# Mutational analysis of a nanobody designed against an acyl carrier protein

The target was an acyl carrier protein from Actinomycetes.

Target sequence: MSENTAVAVDTEELRSLVADALELPVEEVTDEAHFVDDLQVDSLMALEIVVNLEKKYGIKVAESDFKQVSTLLHVRALVDSKLK

Starting nanobody (VHH), numbered sequentially along the chain: EVQLVESGGGVVQPGRSLRLSCAASGFTISDYRMHWVRQAPGKGLEWIGNIKKDGDTDYNPSLKSLVTISRDDSTNTLYLQMNSLRAEDTAIYYCARREIIRSGGRLIRIRFYWGKGTLVTVSS

Co-folded model of the target and the binder:
Amino acid sequence: MSENTAVAVDTEELRSLVADALELPVEEVTDEAHFVDDLQVDSLMALEIVVNLEKKYGIKVAESDFKQVSTLLHVRALVDSKLK
Amino acid sequence: EVQLVESGGGVVQPGRSLRLSCAASGFTISDYRMHWVRQAPGKGLEWIGNIKKDGDTDYNPSLKSLVTISRDDSTNTLYLQMNSLRAEDTAIYYCARREIIRSGGRLIRIRFYWGKGTLVTVSS
Repeated sequence: MSENTAVAVDTEELRSLVADALELPVEEVTDEAHFVDDLQVDSLMALEIVVNLEKKYGIKVAESDFKQVSTLLHVRALVDSKLK
Repeated sequence: EVQLVESGGGVVQPGRSLRLSCAASGFTISDYRMHWVRQAPGKGLEWIGNIKKDGDTDYNPSLKSLVTISRDDSTNTLYLQMNSLRAEDTAIYYCARREIIRSGGRLIRIRFYWGKGTLVTVSS
């Protein structure tokens, strides 16, 4: 559609998506919360996040792409890069 | 106490279909997001998919066209339908439930409850 050019990712929308995938309250997924150290994300949970990102944004996220992210803001940067 | 028992595994020929069951006790399965995972010989765990409280499902993209997760709330049973089975689908299949453990509102640990698993062998 006419808005299929790069659209900035809404951080709050992204936060809700990640929180739902992790089955955590949205307020626990802070900008700086570390997925592994603070939120105890394991490899199965990481794949759930990836699946929801691909579904929501229509992008493809390789496992190697996601290894580089540790916080919500890193996820935002990743999604932004894939939408360009 | 929470208990999950998988069944329906066995030896099947390539190209066939198989439905696995997971009988849950100690909790109501429709109150939780339920998962299927598998482990092939010598490999790590592979997530197959989930079914959410509202019945919506998510699947591992590599398996999406081959599997269907469903549940029967009246029998408290989770199902995994697998189609067009291949030799690489040989694995122990587990159902799982996540639990979030808190103390004073603070996240302490995320735990999975796992069944014993059921072995599926795809062999001609």

All structures and changes in binding described here were predicted by computation, and none was checked by experiment.

## 1. I100->L, R102->F, I108->V

All three mutations lay in the binder's CDR3. I100 had rested against target E23 and L24, R102 had formed a salt bridge with target E28, and the I108 backbone had hydrogen-bonded to target Q40.

Computed binding was about the same, so the starting sequence remained the working design. L100 touched only L24, F102 found no stable partner, and V108 kept the backbone bond. The E28 salt bridge appeared dispensable, although a new hydrogen bond from binder D58 to target N52 may have compensated.

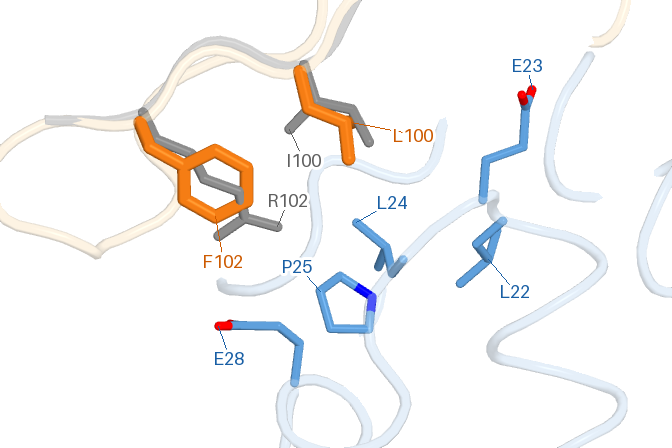
I100->L and R102->F near target E23, L24 and E28, with old side chains gray, new ones orange and target residues blue. Dashes in these pictures mark polar contacts in a single prediction; the discussion ignores those that don't recur across predictions.

## 2. D58->N, R102->F, I110->T

In CDR2, D58 had touched target V51 and paired with target K55. In CDR3, R102 had paired with target E28, while I110 had contacted target M45 and bonded through its backbone to target Q40.

The combination was predicted to be harmless but offered no gain, and was not kept. N58 hydrogen-bonded to K55, F102 lay against target L24, P25 and E28, and T110 retained the Q40 bond without reaching M45. New contacts, including binder F112 against target L44, may have balanced the losses.

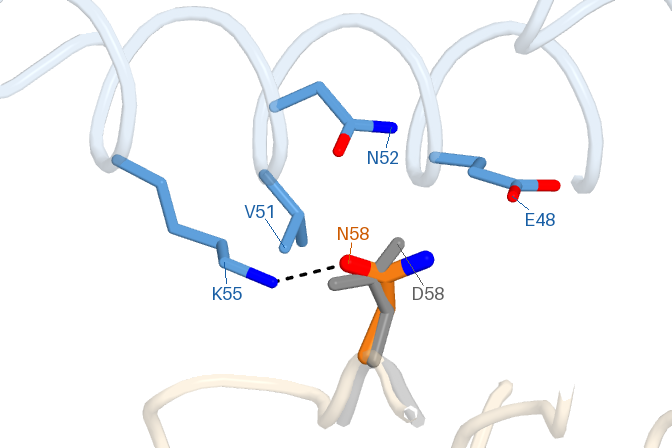
D58->N beside target V51, N52 and K55.

## 3. R33->E, R102->K, I110->S

R33 in CDR1 had formed salt bridges with target D20 and E48, bonded to the D20 backbone and leaned on target E23. R102 had engaged target E28, and I110 target Q40 and M45.

By the model, this variant was far less likely to bind, and it was discarded. It could not be placed reliably on the target. Repulsion between E33 and the acidic patch was a plausible cause, but the other mutations could have contributed.

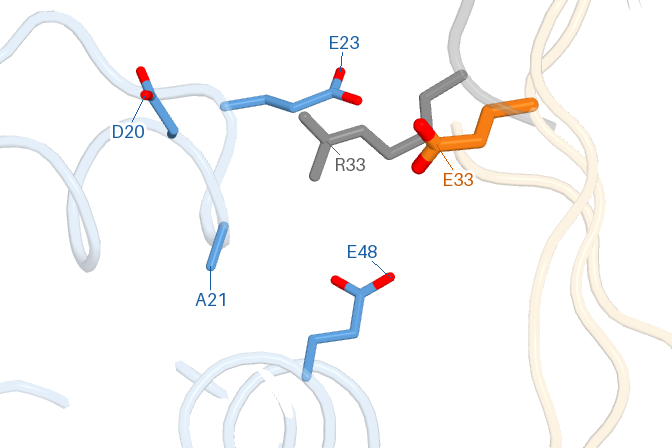
R33->E among target D20, E23 and E48.

## 4. D58->N, R109->S

D58 had contacted target V51 and K55, whereas R109 in CDR3 had only grazed target Q40.

Expected affinity was essentially unchanged, as was the working design. N58 replaced the K55 salt bridge with a hydrogen bond, the backbone of binder T57 also bonded to K55, and S109 remained peripheral. Neutral partners apparently sufficed for this target lysine.

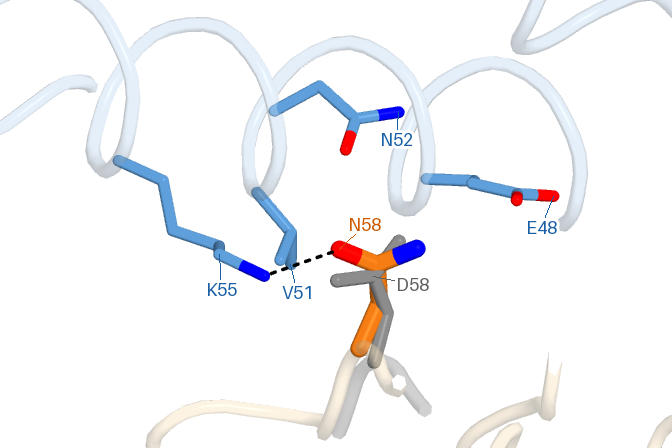
D58->N with target E48, V51, N52 and K55.

## 5. R33->K, L107->T, R109->H

R33 had bridged target D20 and E48, L107 in CDR3 had sat against target L39, and R109 had brushed target Q40.

The variant matched the working design in silico and was not adopted. K33 kept the D20 backbone bond and the contact with target E23, but not the salt bridges. T107 hydrogen-bonded to target E28, while binder I110 lost its bond to Q40. Lysine may have been tolerated because it preserved positive charge near the acidic patch.

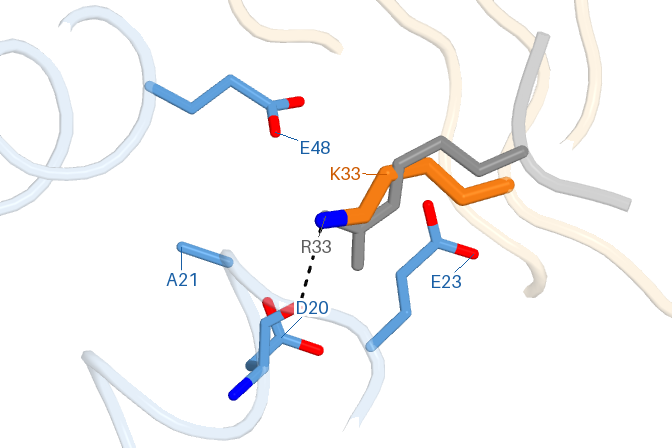
R33->K near target D20, E23 and E48.

## 6. D58->N, R102->Y, I110->T

D58 and R102 had made salt bridges with target K55 and E28, respectively, and I110 had touched target Q40 and M45.

Computed binding held roughly steady, and the mutations were dropped. N58 bonded to K55, Y102 lay on target P25, and T110 kept the backbone bond to Q40. Added nonpolar contacts with target L24 and L44 may have offset the lost ion pairs.

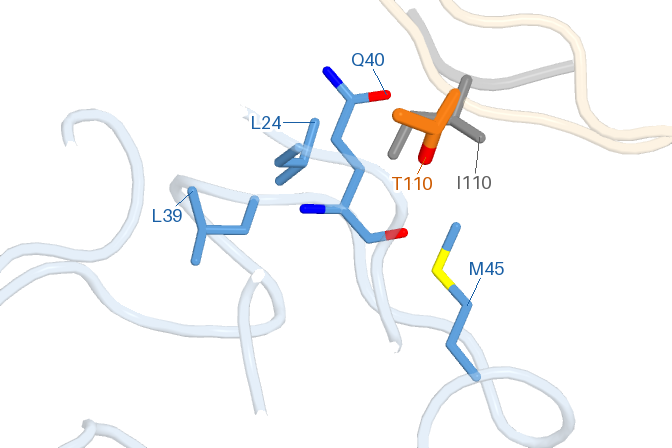
I110->T beside target L39, Q40 and M45.

## 7. I100->R, I110->T, F112->W

Within CDR3, I100 had contacted target E23 and L24, I110 had contacted target Q40 and M45, and F112 had lacked a consistent partner.

The variant outperformed the working design in silico and replaced it. R100 hydrogen-bonded to the backbones of target L22 and L39 while lying against L24 and M45. T110 bonded to the Q40 backbone, and W112 bonded to target D42 and covered target L44. Arginine and tryptophan combine hydrogen-bond donors with nonpolar surface, which probably suited this mixed patch. I110->T had already appeared in neutral variants, but no single contribution was isolated.

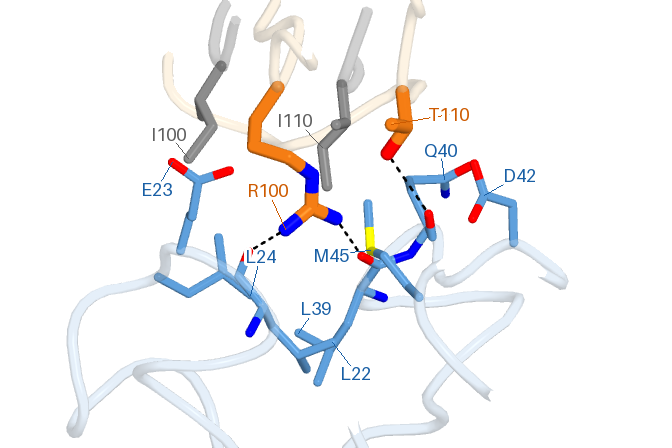
I100->R and I110->T among target L22, L24, L39, Q40 and M45.

## 8. R33->S, I108->V

R33 had paired with target D20 and E48 and touched target E23. I108 by now only skimmed target Q40.

The pair was expected to reduce affinity and was rejected. S33 made just a hydrogen bond to E23, and V108 stayed marginal. The lost salt bridges seemed the likelier cost in this background, since serine is short and uncharged.

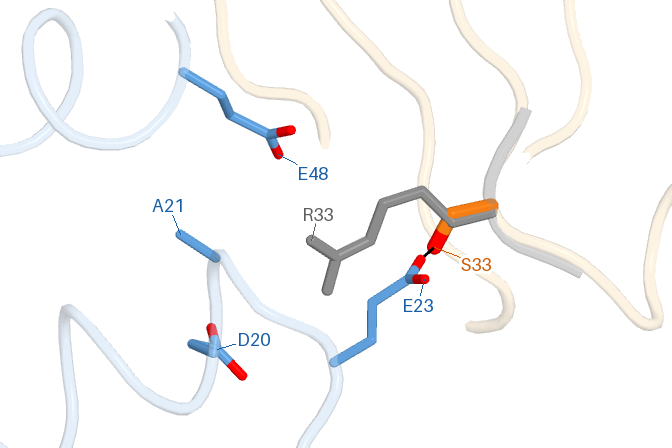
R33->S near target D20, E23 and E48.

## 9. I108->E, R111->Y

Both positions lay in CDR3, where I108 had made glancing contact with target Q40 and R111 had no persistent contact.

Computed binding went up, and this variant became the working design. E108 and Y111 were no more engaged than their predecessors, although binder D58 regained contact with target V51. The contacts did not explain the improvement.

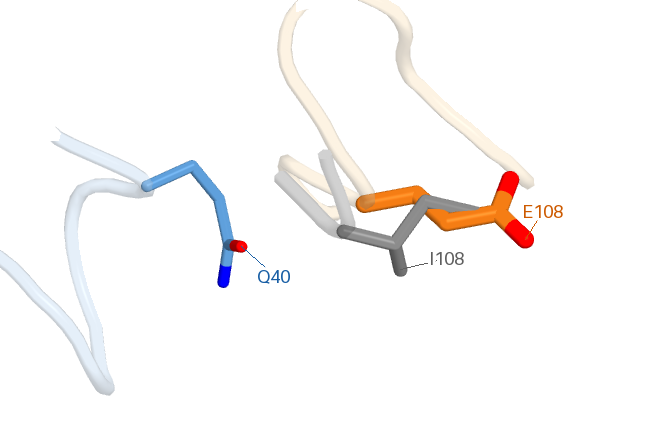
I108->E next to target Q40.

## 10. R33->S, D58->N, E108->V

R33 had engaged target D20, A21, E23 and E48, and D58 target V51, N52 and K55. E108 had scarcely reached target Q40.

These mutations were predicted to be harmful together and were not retained. S33 hardly met E23, N58 held only a hydrogen bond to K55, and V108 remained peripheral. Thinning the polar contacts of both CDR1 and CDR2 probably accounted for the decline.

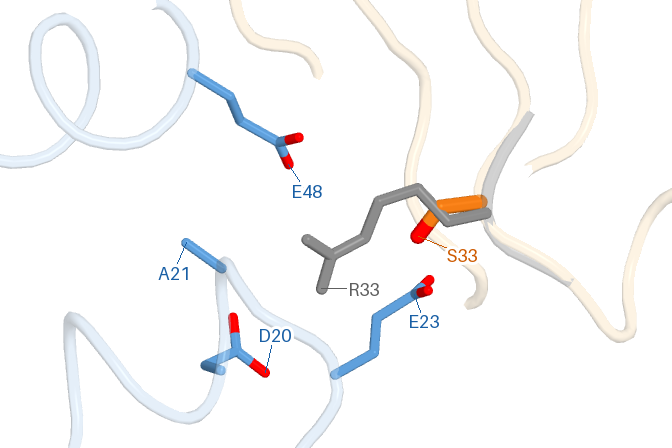
R33->S with target D20, A21, E23 and E48.

## 11. H35->K, T57->W

H35 in CDR1 had lightly touched target E48, and the backbone of T57 in CDR2 had bonded to target K55.

Computed binding went down sharply, so the working design stood. K35 formed salt bridges with target E23 and E48, but binder N50 lost its bond to E48, W57 barely reached K55, and binder W114 left target L44. A crowded lysine or a bulky tryptophan may have disturbed more than the new ion pairs repaid.

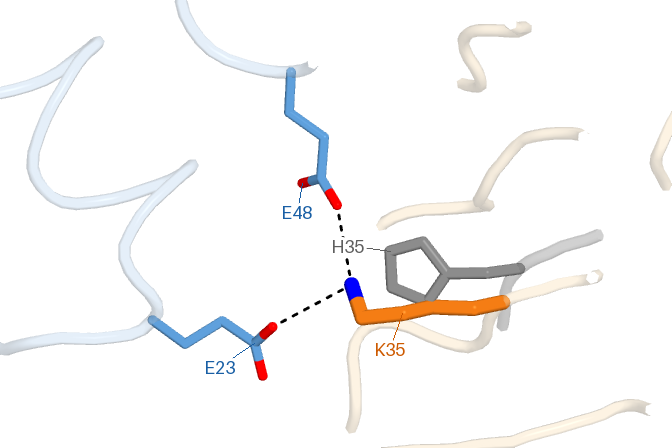
H35->K near target E23 and E48.

## 12. K52->L, L107->I, R109->K

Binder K52 in CDR2 had formed a salt bridge with target D20. L107 had nestled against target L24, L39 and Q40, and R109 had grazed Q40.

The variant underperformed in silico and was set aside. L52 had no lasting contact, I107 no longer reached L39, and K109 stayed marginal. Losing the charge opposite D20 was a likely cause, perhaps compounded by the altered shape at position 107.

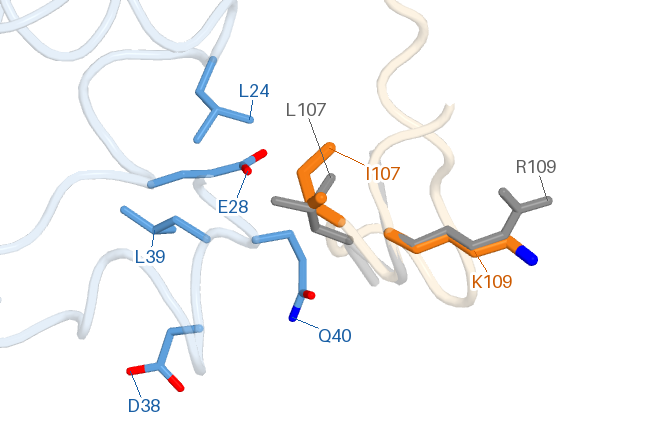
L107->I and R109->K near target L24, L39 and Q40.

## 13. R33->S, E99->V, E108->V

R33 had contacted target D20, A21, E23 and E48. In CDR3, E99 had no regular target partner, and E108 had only brushed target Q40.

By the model, the variant was more likely to bind, and it became the working design. S33 lay against E23 and bonded to it through the backbone, while V108 made a backbone bond to Q40. V99 made no steady contact, but neighboring R98 gained packing and a hydrogen bond with target L22, and binder K52 bonded to target N52.

Because R33->S had appeared in the unfavorable variants 8 and 10, context evidently mattered. Removing the negative charge at position 99 may have helped R98 settle against the acidic patch, although E99->V was never tested alone.

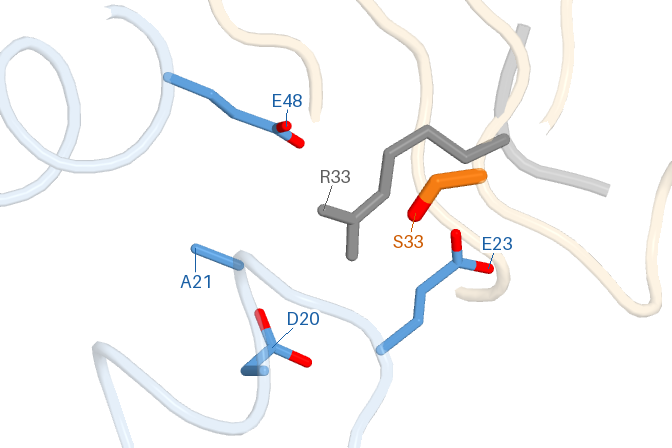
R33->S beside target D20, A21, E23 and E48.

## 14. S33->R, Y59->W, R98->T

S33 had contacted target E23, and Y59 in CDR2 had skimmed target V51. R98 had paired with target E23 and E48, bonded to the backbones of target A21 and L22, and touched target M45.

The set was expected to reduce affinity greatly and was discarded. R33 recovered its salt bridges with target D20 and E48, and W59 remained peripheral. T98 managed only a hydrogen bond to E23 and contact with M45, suggesting that arginine at position 33 could not replace the R98 network.

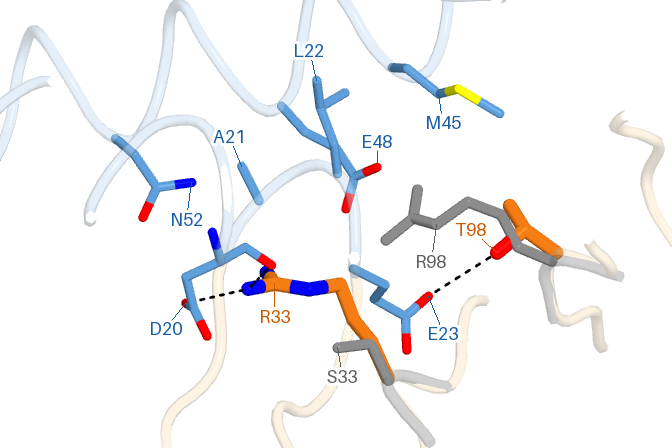
R98->T and S33->R among target D20, A21, L22, E23, M45 and E48.

## 15. M34->I, R102->Y, W112->D

M34 in CDR1 had no stable target contact, and R102 had paired with target E28. W112 had bonded to target D42 and covered target L44 and M45.

The variant was predicted to be severely harmful to binding and was not kept. No dependable bound arrangement emerged. Since R102->Y had been tolerated in variant 6, suspicion fell mainly on W112->D, which would remove nonpolar surface and put an acid near D42.

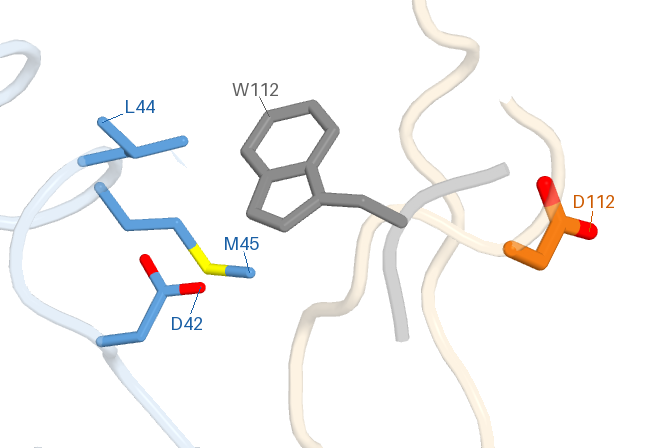
W112->D, overlaid on the earlier design's pose, near target D42, L44 and M45.

## 16. D58->N, R109->S, W112->D

D58 had engaged target V51, N52 and K55, R109 had grazed target Q40, and W112 had contacted target D42, L44 and M45.

The variant underperformed by a wide margin in silico and was rejected. The binder shifted, leaving D112 without a steady partner, N58 bonded to K55, and S109 against target L22 and L24. The other two mutations had been neutral together in variant 4, on an earlier background, so loss of the tryptophan was the most probable cause.

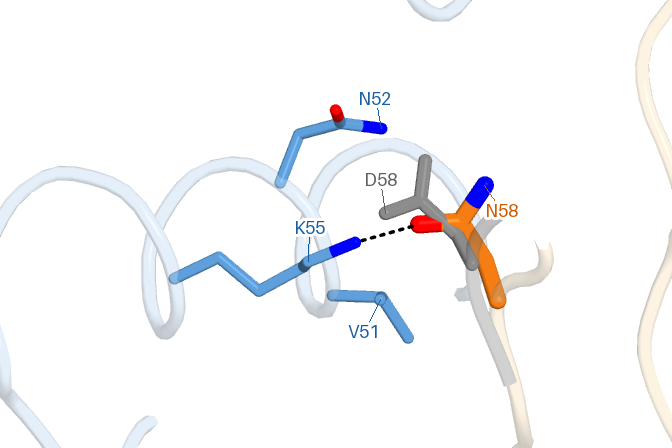
D58->N near target V51, N52 and K55.

## Final design and target preferences

Variant 13 was the best overall, with predicted binding far above that of the start. It carried R33->S, E99->V, I100->R, I108->V, I110->T, R111->Y and F112->W.

Final sequence: EVQLVESGGGVVQPGRSLRLSCAASGFTISDYSMHWVRQAPGKGLEWIGNIKKDGDTDYNPSLKSLVTISRDDSTNTLYLQMNSLRAEDTAIYYCARRVRIRSGGRLVRTYWYWGKGTLVTVSS

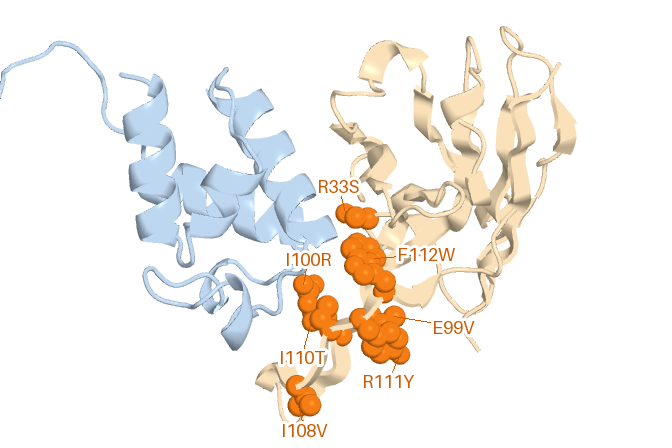
The final complex, with the target pale blue, the binder pale orange and side chains differing from the start as orange spheres.

The predictions favored long, positively charged side chains facing the target's acidic patch. Binder R98 paired with target E23 and E48, R100 bonded to the adjacent target backbone, and binder K52 paired with target D20. They also favored a large aromatic at binder position 112, where tryptophan covered target L44 and M45 while bonding to D42.

Around this core, binder L107, V108 and T110 held target L39 and Q40 through packing and hydrogen bonds, often involving backbone. Framework W47, never mutated, lay on target L47, E48 and V51, while binder N50 bonded to E48 and small polar residues at 56 to 58 engaged target K55. Binder positions 58, 102 and 109 tolerated substitution in several combinations, whereas serine at 33 was favored only alongside valine at 99.

Although mutations were always tested in groups, the predictions argued against acids at binder positions 33 and 112, against removing the positive charge at 52 or 98, and against combining lysine at 35 with tryptophan at 57. Extra salt bridges did not raise computed binding when established contacts were lost with them.